Substitutions in a nanobody directed against the acid stress protein IbaG

The target was the acid stress protein IbaG from Chlamydiota, possibly a single domain of it, with the sequence: MSIILEIKKTLKCALPDSEIYILDPRNDQTHLEAIVISPLFINLSLVKQHRIVMQPLNEHFKEGLHALALKTYTPDEWKKRQKDGD

The starting nanobody, numbered sequentially along the chain like the target, was: QVQLVESGGGLVQPGGSLRLSCAASGISFIRVTAGWYRQAPGKQRELVARSGITGTTTYADSVKGRFTISRDNDKSTVYLQMNSLKPEDTAVYYCNIHRVDLDTGKPTNSWGQGTQVTVSS

Computed backbone of the complex, before any changes:
């Protein structure tokens, strides 16, 4: 199983109400980007949102993942961003 | 400490109805996913119904249209209304609460002890 699929599986288990996109823009499987959309993030600070996503990934960072650029959204924020096109 | 108290199981004839309740103590229901799972003898535990953080519901195909999950966040209680029961629904039903600690980010699952549902003529 690729590291991308492993990360998606780990995050889906930790955040069952979430939508998760993992990108590998360098095609190196070690410098990844993630977008995580979850209703859990409603009224939470960005720091708490990022902690919630990163905590279940601690073992992946020990095992070869070097960097994860993370963006988090509530469902409403994600919907609005897609309508605005930015 | 989270404690889950399940009730409402029992023996019922085919076509009958039961309503399961799971009252949680020690936890706020604001940001939890609550659900019901079941396990028949010799089988793996399977998802029956889930109520997400915003109330979005998910059902196993075998129970769609017959079972309804609901929740009362003020009472920290999740319910399963089971209608048109079949012998195949016979199992131990378990309440599950999934939550994330907002300070640490750690996910946890809490389980009830289970309540028996038996559908038999």
């Amino acid at each position: 199983m690729s590291i991308i699929l492993e990360i998606k599986k780990t995050l889906k288990c930790a955040l069952p109400d979430s939508e998760i996109y993992i990108l590998d823009p360098r095609n190196d499987q070690t410098h990844l980007e993630a977008i995580v959309i979850s209703p859990l993030f409603i009224n939470l600070s960005l720091v708490k949102q990022h902690r919630i996503v990163m905590q279940p990934l601690n073992e992946h960072f020990k095992e070869g993942l070097h960097a994860l650029a993370l963006k988090t959204y509530t469902p409403d924020e994600w919907k609005k961003r897609q309508k605005d096109g930015d | 400490q989270v404690q889950l108290v399940e009730s409402g199981g029992g023996l019922v004839q085919p076509g009958g109805s039961l309503r399961l309740s799971c009252a949680a103590s020690g936890i706020s229901f604001i940001r939890v996913t609550a659900g019901w799972y079941r396990q028949a003898p010799g089988k793996q535990r399977e998802l029956v119904a889930r109520s997400g953080i915003t109330g979005t519901t998910t059902y196993a195909d075998s129970v769609k249209g017959r079972f309804t999950i609901s929740r009362d966040n003020d009472k920290s209680t999740v319910y399963l209304q089971m209608n048109s029961l079949k012998p195949e629904d016979t199992a131990v039903y378990y309440c599950n609460i999934h939550r994330v600690d907002l300070d640490t980010g750690k996910p946890t699952n809490s389980w009830g002890q289970g309540t028996q549902v038996t559908v038999s003529s």

All structures and outcomes described here were computed, and none has been tested by experiment.

The first candidate carried T58I in CDR2, where the threonine made no stable contact with the target. This substitution probably left the binder holding the target about as tightly as before, according to the prediction. The isoleucine made no stable contact either, suggesting that the position lay outside the interface, and the starting design remained the parent.

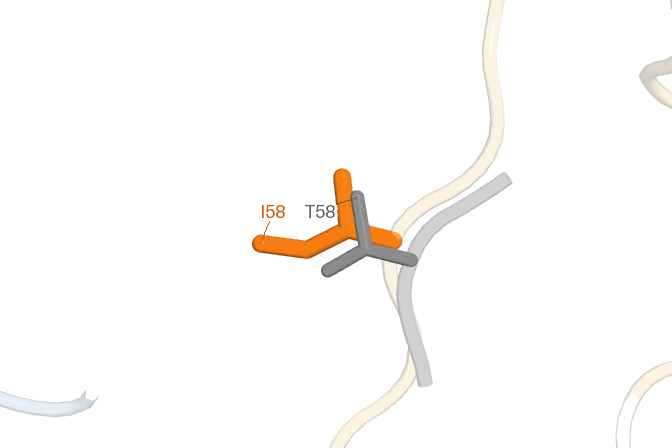
T58I, with no target residue near enough to draw; in the close-ups the old side chain is gray, the new one orange and target residues blue. Throughout, dashed lines are the polar contacts of just the one model drawn; the text goes by what most predictions agree on, which may be fewer bonds.

D103V replaced a CDR3 aspartate that formed a salt bridge with target K48 and a backbone hydrogen bond to target R51. As long as the valine was included, the binder was expected to underperform the parent. No reliable binding arrangement emerged, and the substitution was dropped. Valine cannot pair with a lysine's charge, so losing the salt bridge was the likely cost.

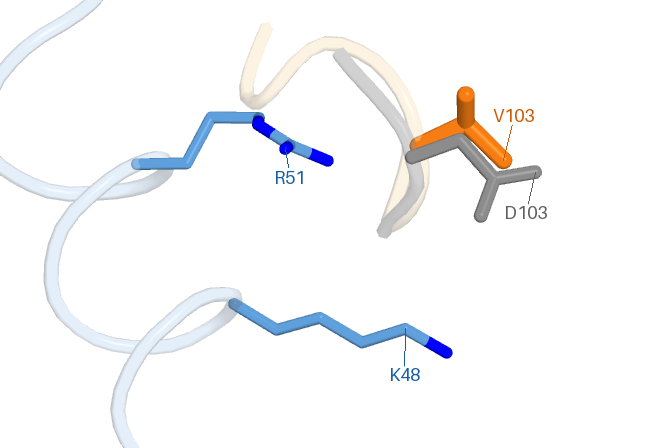
D103V with target residues K48 and R51.

T104A shortened the next CDR3 residue, which only grazed target R51 and Q55. The effect on predicted binding was strongly negative. The candidate could not be placed confidently on the target and was discarded. Such light contacts do not explain so large a loss; the threonine may have helped to shape the loop.

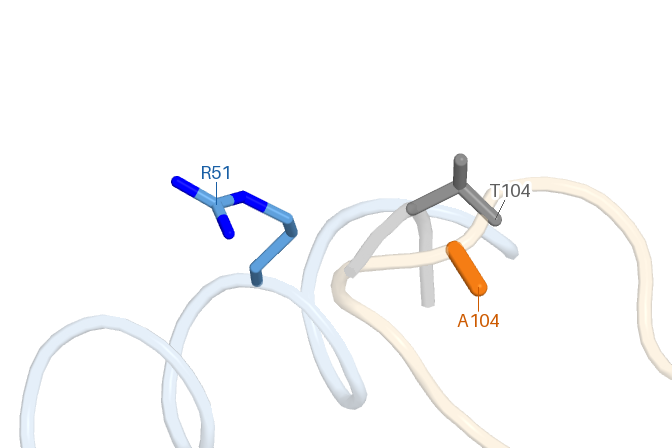
T104A, overlaid on the parent's pose, with target residue R51.

G105N added a side chain where the CDR3 glycine lay lightly against target helix residues R51, I52, Q55 and P56. With asparagine in place, the binder appeared in the model to fall far short of the parent, which was retained. Its position on the target was uncertain. There may have been no room beside the helix, or the loop may have needed backbone angles that glycine adopts most easily.

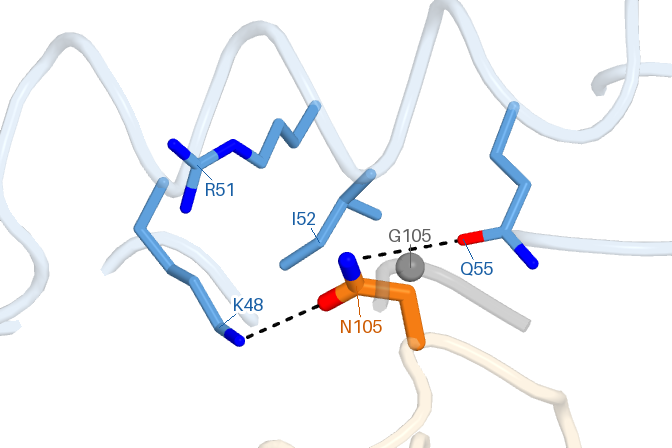
G105N with target residues K48, R51, I52 and Q55.

L102N exchanged the CDR3 leucine that rested against target L44 for a polar amide. Relative to the parent, predicted binding deteriorated sharply. No dependable complex was obtained, and the leucine stayed. Two leucines in contact shield each other from water, a benefit that asparagine presumably could not supply.

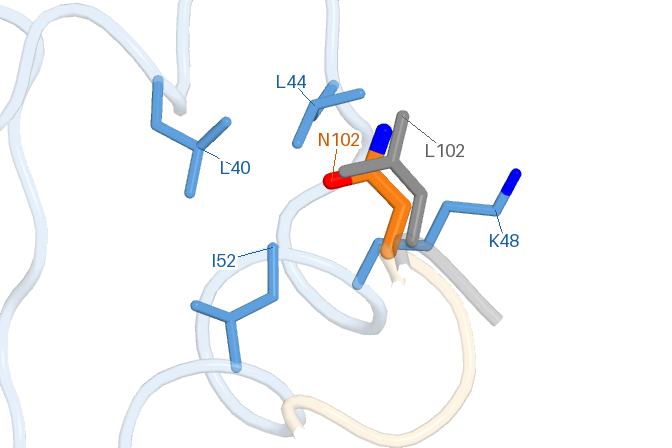
L102N, overlaid on the parent's pose, with target residues L40, L44, K48 and I52.

P107R altered the CDR3 proline that sat against target A14. The modelled interaction lost much of its strength compared with the parent. The candidate lacked a well-defined binding mode and was set aside. Proline both restrains a loop and offers a compact nonpolar surface, and a long, charged arginine probably did neither.

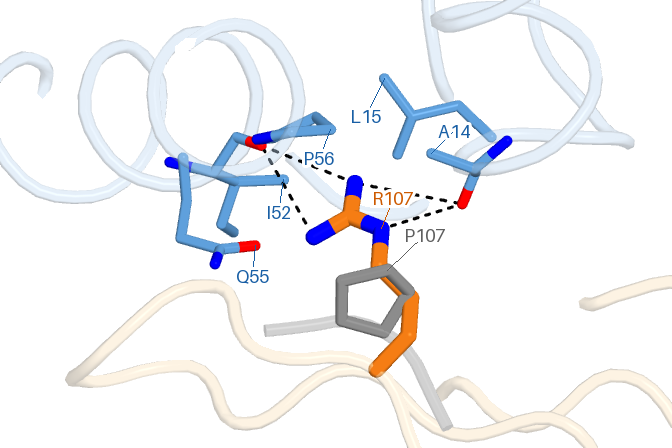
P107R with target residues A14, L15, I52, Q55 and P56.

T54F placed an aromatic ring in CDR2, where the threonine lay against target P39. Judging by the prediction, it probably left the binder holding the target less tightly. With no trustworthy pose, its contacts could not be assigned, and it was not kept. Aromatic rings often stack well on proline, but this one may have been too bulky for the site.

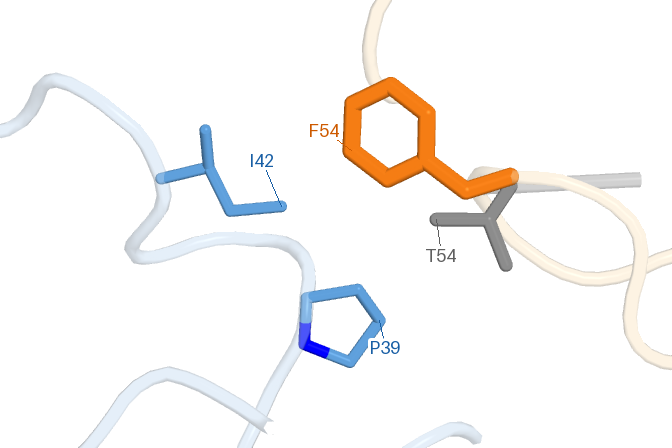
T54F with target residues P39 and I42.

H98Y replaced a CDR3 histidine that hydrogen-bonded to the backbone of target A14 and pressed against target P16. As long as it carried the tyrosine, the binder was expected to trail the parent badly. It found no convincing placement and was abandoned. Tyrosine holds its polar group farther out than histidine does, which likely prevented the same hydrogen bond.

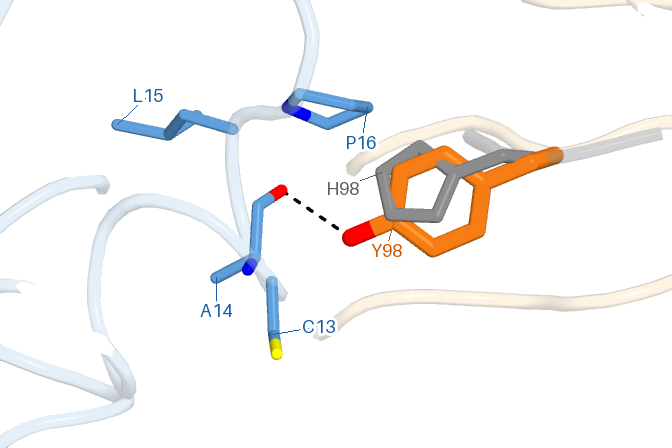
H98Y with target residues C13, A14, L15 and P16.

T54N returned to the binder threonine beside target P39. The effect on computed binding was positive, and this candidate became the parent. The asparagine kept the P39 contact, while binder T33 gained one with target P16. A modestly sized polar residue may have let the binder settle more closely than phenylalanine could, although the contacts at position 54 did not themselves explain the advantage over threonine.

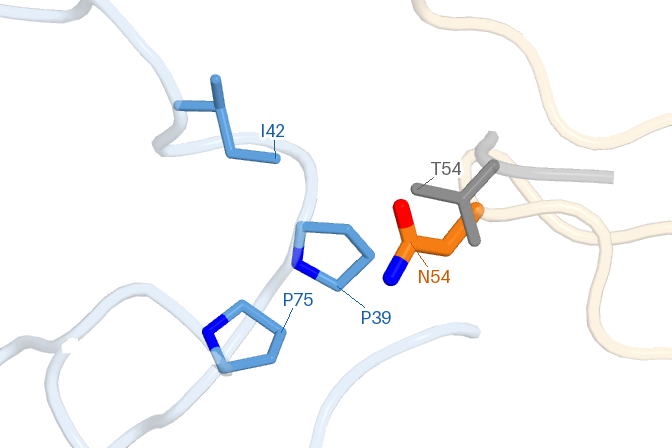
T54N with target residues P39, I42 and P75.

I53L changed the neighboring CDR2 isoleucine, which made a backbone hydrogen bond to target D17 and lay against target D17, P39 and L40. With leucine in place, the modelled binder appeared weaker than the parent, so isoleucine was retained. Every one of these contacts persisted, leaving the loss without an obvious cause. Leucine branches one carbon farther from the backbone and may have fitted less snugly.

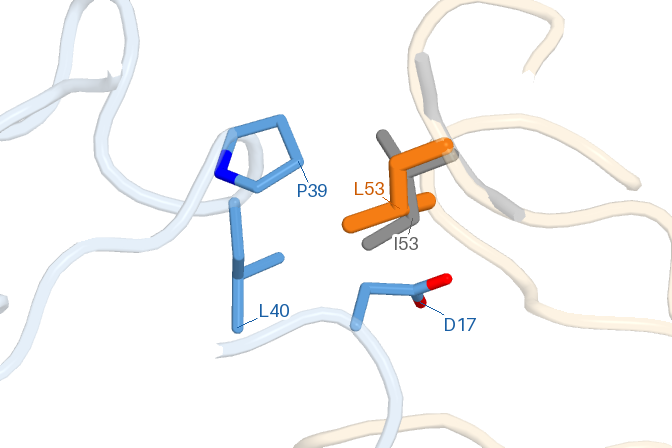
I53L with target residues D17, P39 and L40.

I53T put a smaller, polar residue at the same meeting point with target D17, P39 and L40. Predicted binding deteriorated greatly relative to the parent. No credible complex resulted, and the substitution was rejected. Threonine keeps isoleucine's branching but little of its nonpolar bulk, whereas leucine had kept the bulk alone, so the site seemed to need both.

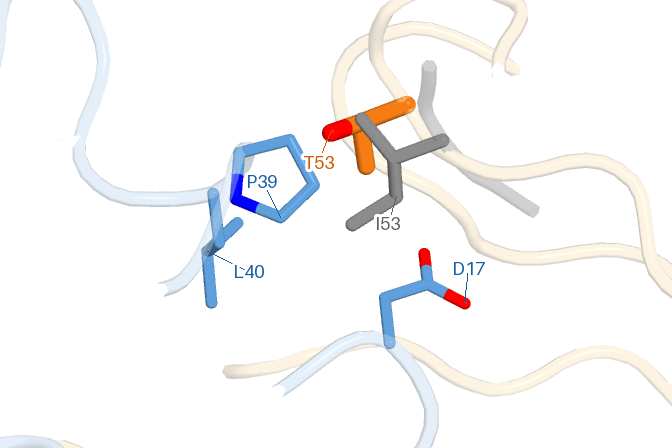
I53T with target residues D17, P39 and L40.

H98M revisited the binder histidine that bonded to the target A14 backbone and touched target P16. The computed interaction lost strength against the parent, and the candidate went no further. Methionine still reached P16 but made no hydrogen bond. Together with the tyrosine result, this suggested that the position needed a compact, accurately placed polar group.

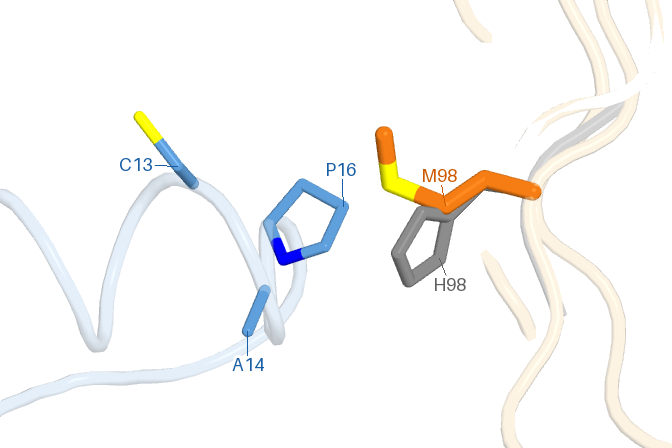
H98M with target residues C13, A14 and P16.

K106L replaced a CDR3 lysine that only brushed target Q55. By the prediction, it probably left the binder attached less tightly, and the parent stood. Leucine brushed Q55 just as lightly, so the contacts offered no explanation. A largely exposed position may simply have suited a charged residue better.

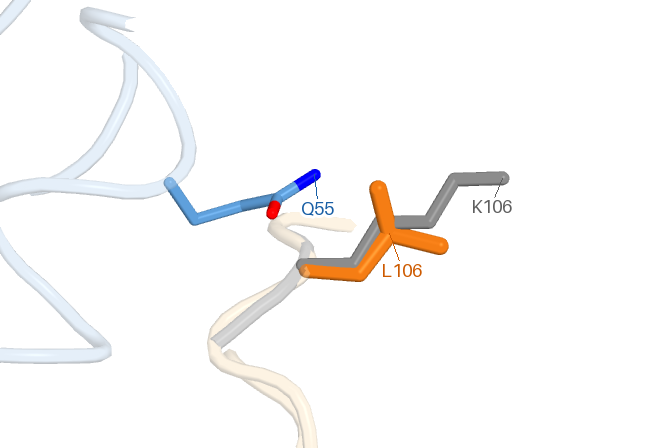
K106L with target residue Q55.

L102D introduced a negative charge at the binder leucine that met target L44. As long as the aspartate was present, the binder was expected to perform far below the parent. It had no reliable pose and was not carried forward. As with asparagine, a short polar side chain probably made a poor partner for L44, and burying a charge would add to the cost.

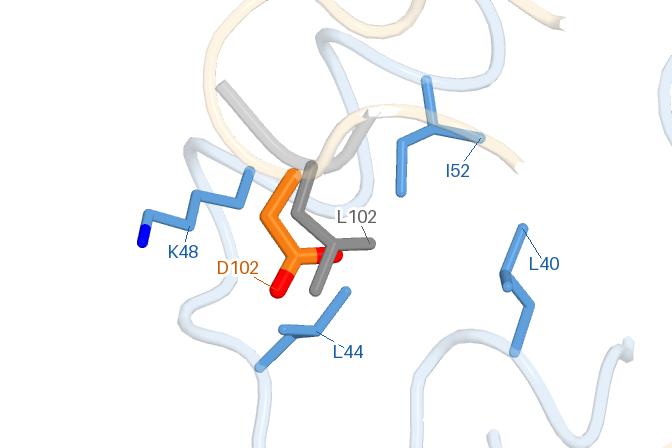
L102D with target residues L40, L44, K48 and I52.

R31Y changed a CDR1 arginine that lay across target L40 and L44 and hydrogen-bonded to the backbone of target I42. The effect on modelled binding was severely negative. The candidate could not be positioned with confidence, and arginine was kept. Its flexible carbon chain can cover leucines while its tip reaches a backbone carbonyl, a combination that a rigid ring probably could not reproduce.

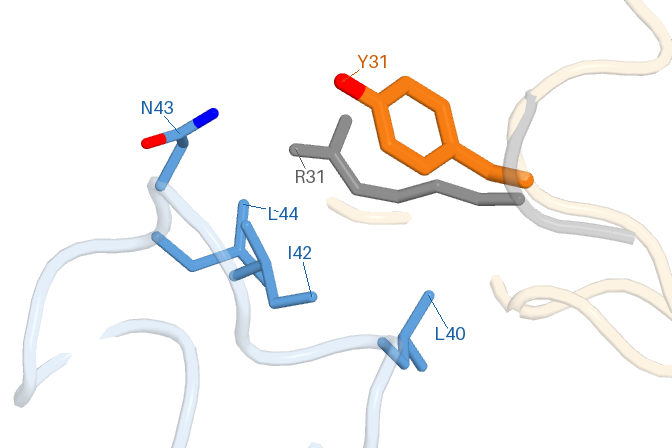
R31Y with target residues L40, I42, N43 and L44.

T33Y enlarged the CDR1 threonine that touched target P16 and D17 and hydrogen-bonded to D17. With tyrosine in place, the binder appeared in the model to outbind the parent, and the substitution was adopted. Tyrosine preserved all these interactions, plausibly offering the proline a broader surface while still providing a hydroxyl. Elsewhere, binder H98 gained packing against target A14, and binder K106 against target Q55. Binder I53 lost its packing against target D17, as did binder N54 against target P39, which suggested a small shift of the whole interface.

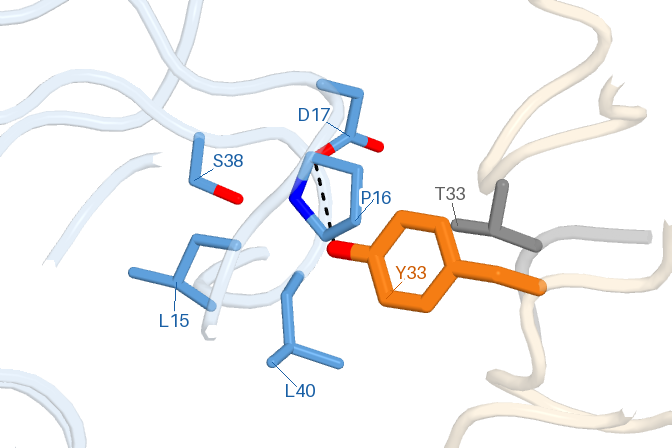
T33Y with target residues L15, P16, D17, S38 and L40.

The best design therefore combined T54N and T33Y. It had a confidently modelled interface and was predicted to bind far better than the starting nanobody. Its sequence was: QVQLVESGGGLVQPGGSLRLSCAASGISFIRVYAGWYRQAPGKQRELVARSGINGTTTYADSVKGRFTISRDNDKSTVYLQMNSLKPEDTAVYYCNIHRVDLDTGKPTNSWGQGTQVTVSS

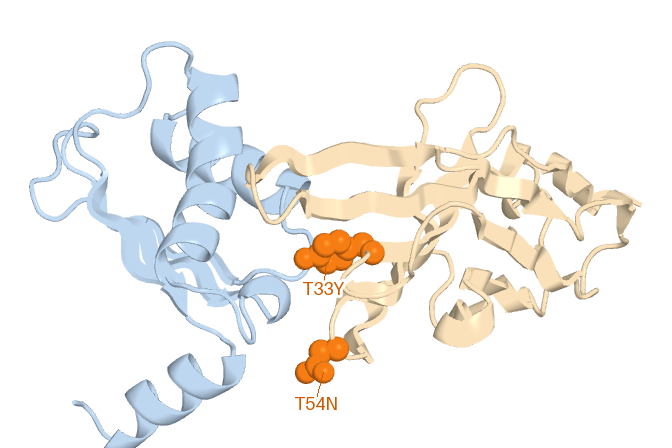
The final complex, with the target pale blue, the binder pale orange and the side chains that differ from the start as orange spheres.

Overall, the predictions favored nonpolar cover for the target's P39, L40, L44 and I52, supplied by binder I53, V100, L102 and the carbon chain of R31, although V100 was never varied. Around this patch they favored well-placed polar groups: binder R31 bonding to the target backbone at L40 and I42, binder H98 to the backbone of target A14, and acidic binder D103 pairing with target K48. Target P16 and D17 were best served by an aromatic residue with a hydroxyl at binder position 33, supported by binder R50 against P16 and the backbone of binder I53 against D17. Asparagine was preferred at binder position 54, even though its P39 contact did not last.

The predictions also favored preserving binder T104, G105, K106 and P107, despite their modest contacts. They argued against polar residues at binder positions 53 and 102, against even the reshaping of I53 to leucine, against removing the acid at 103, and against large aromatic replacements at 31, 54 and 98.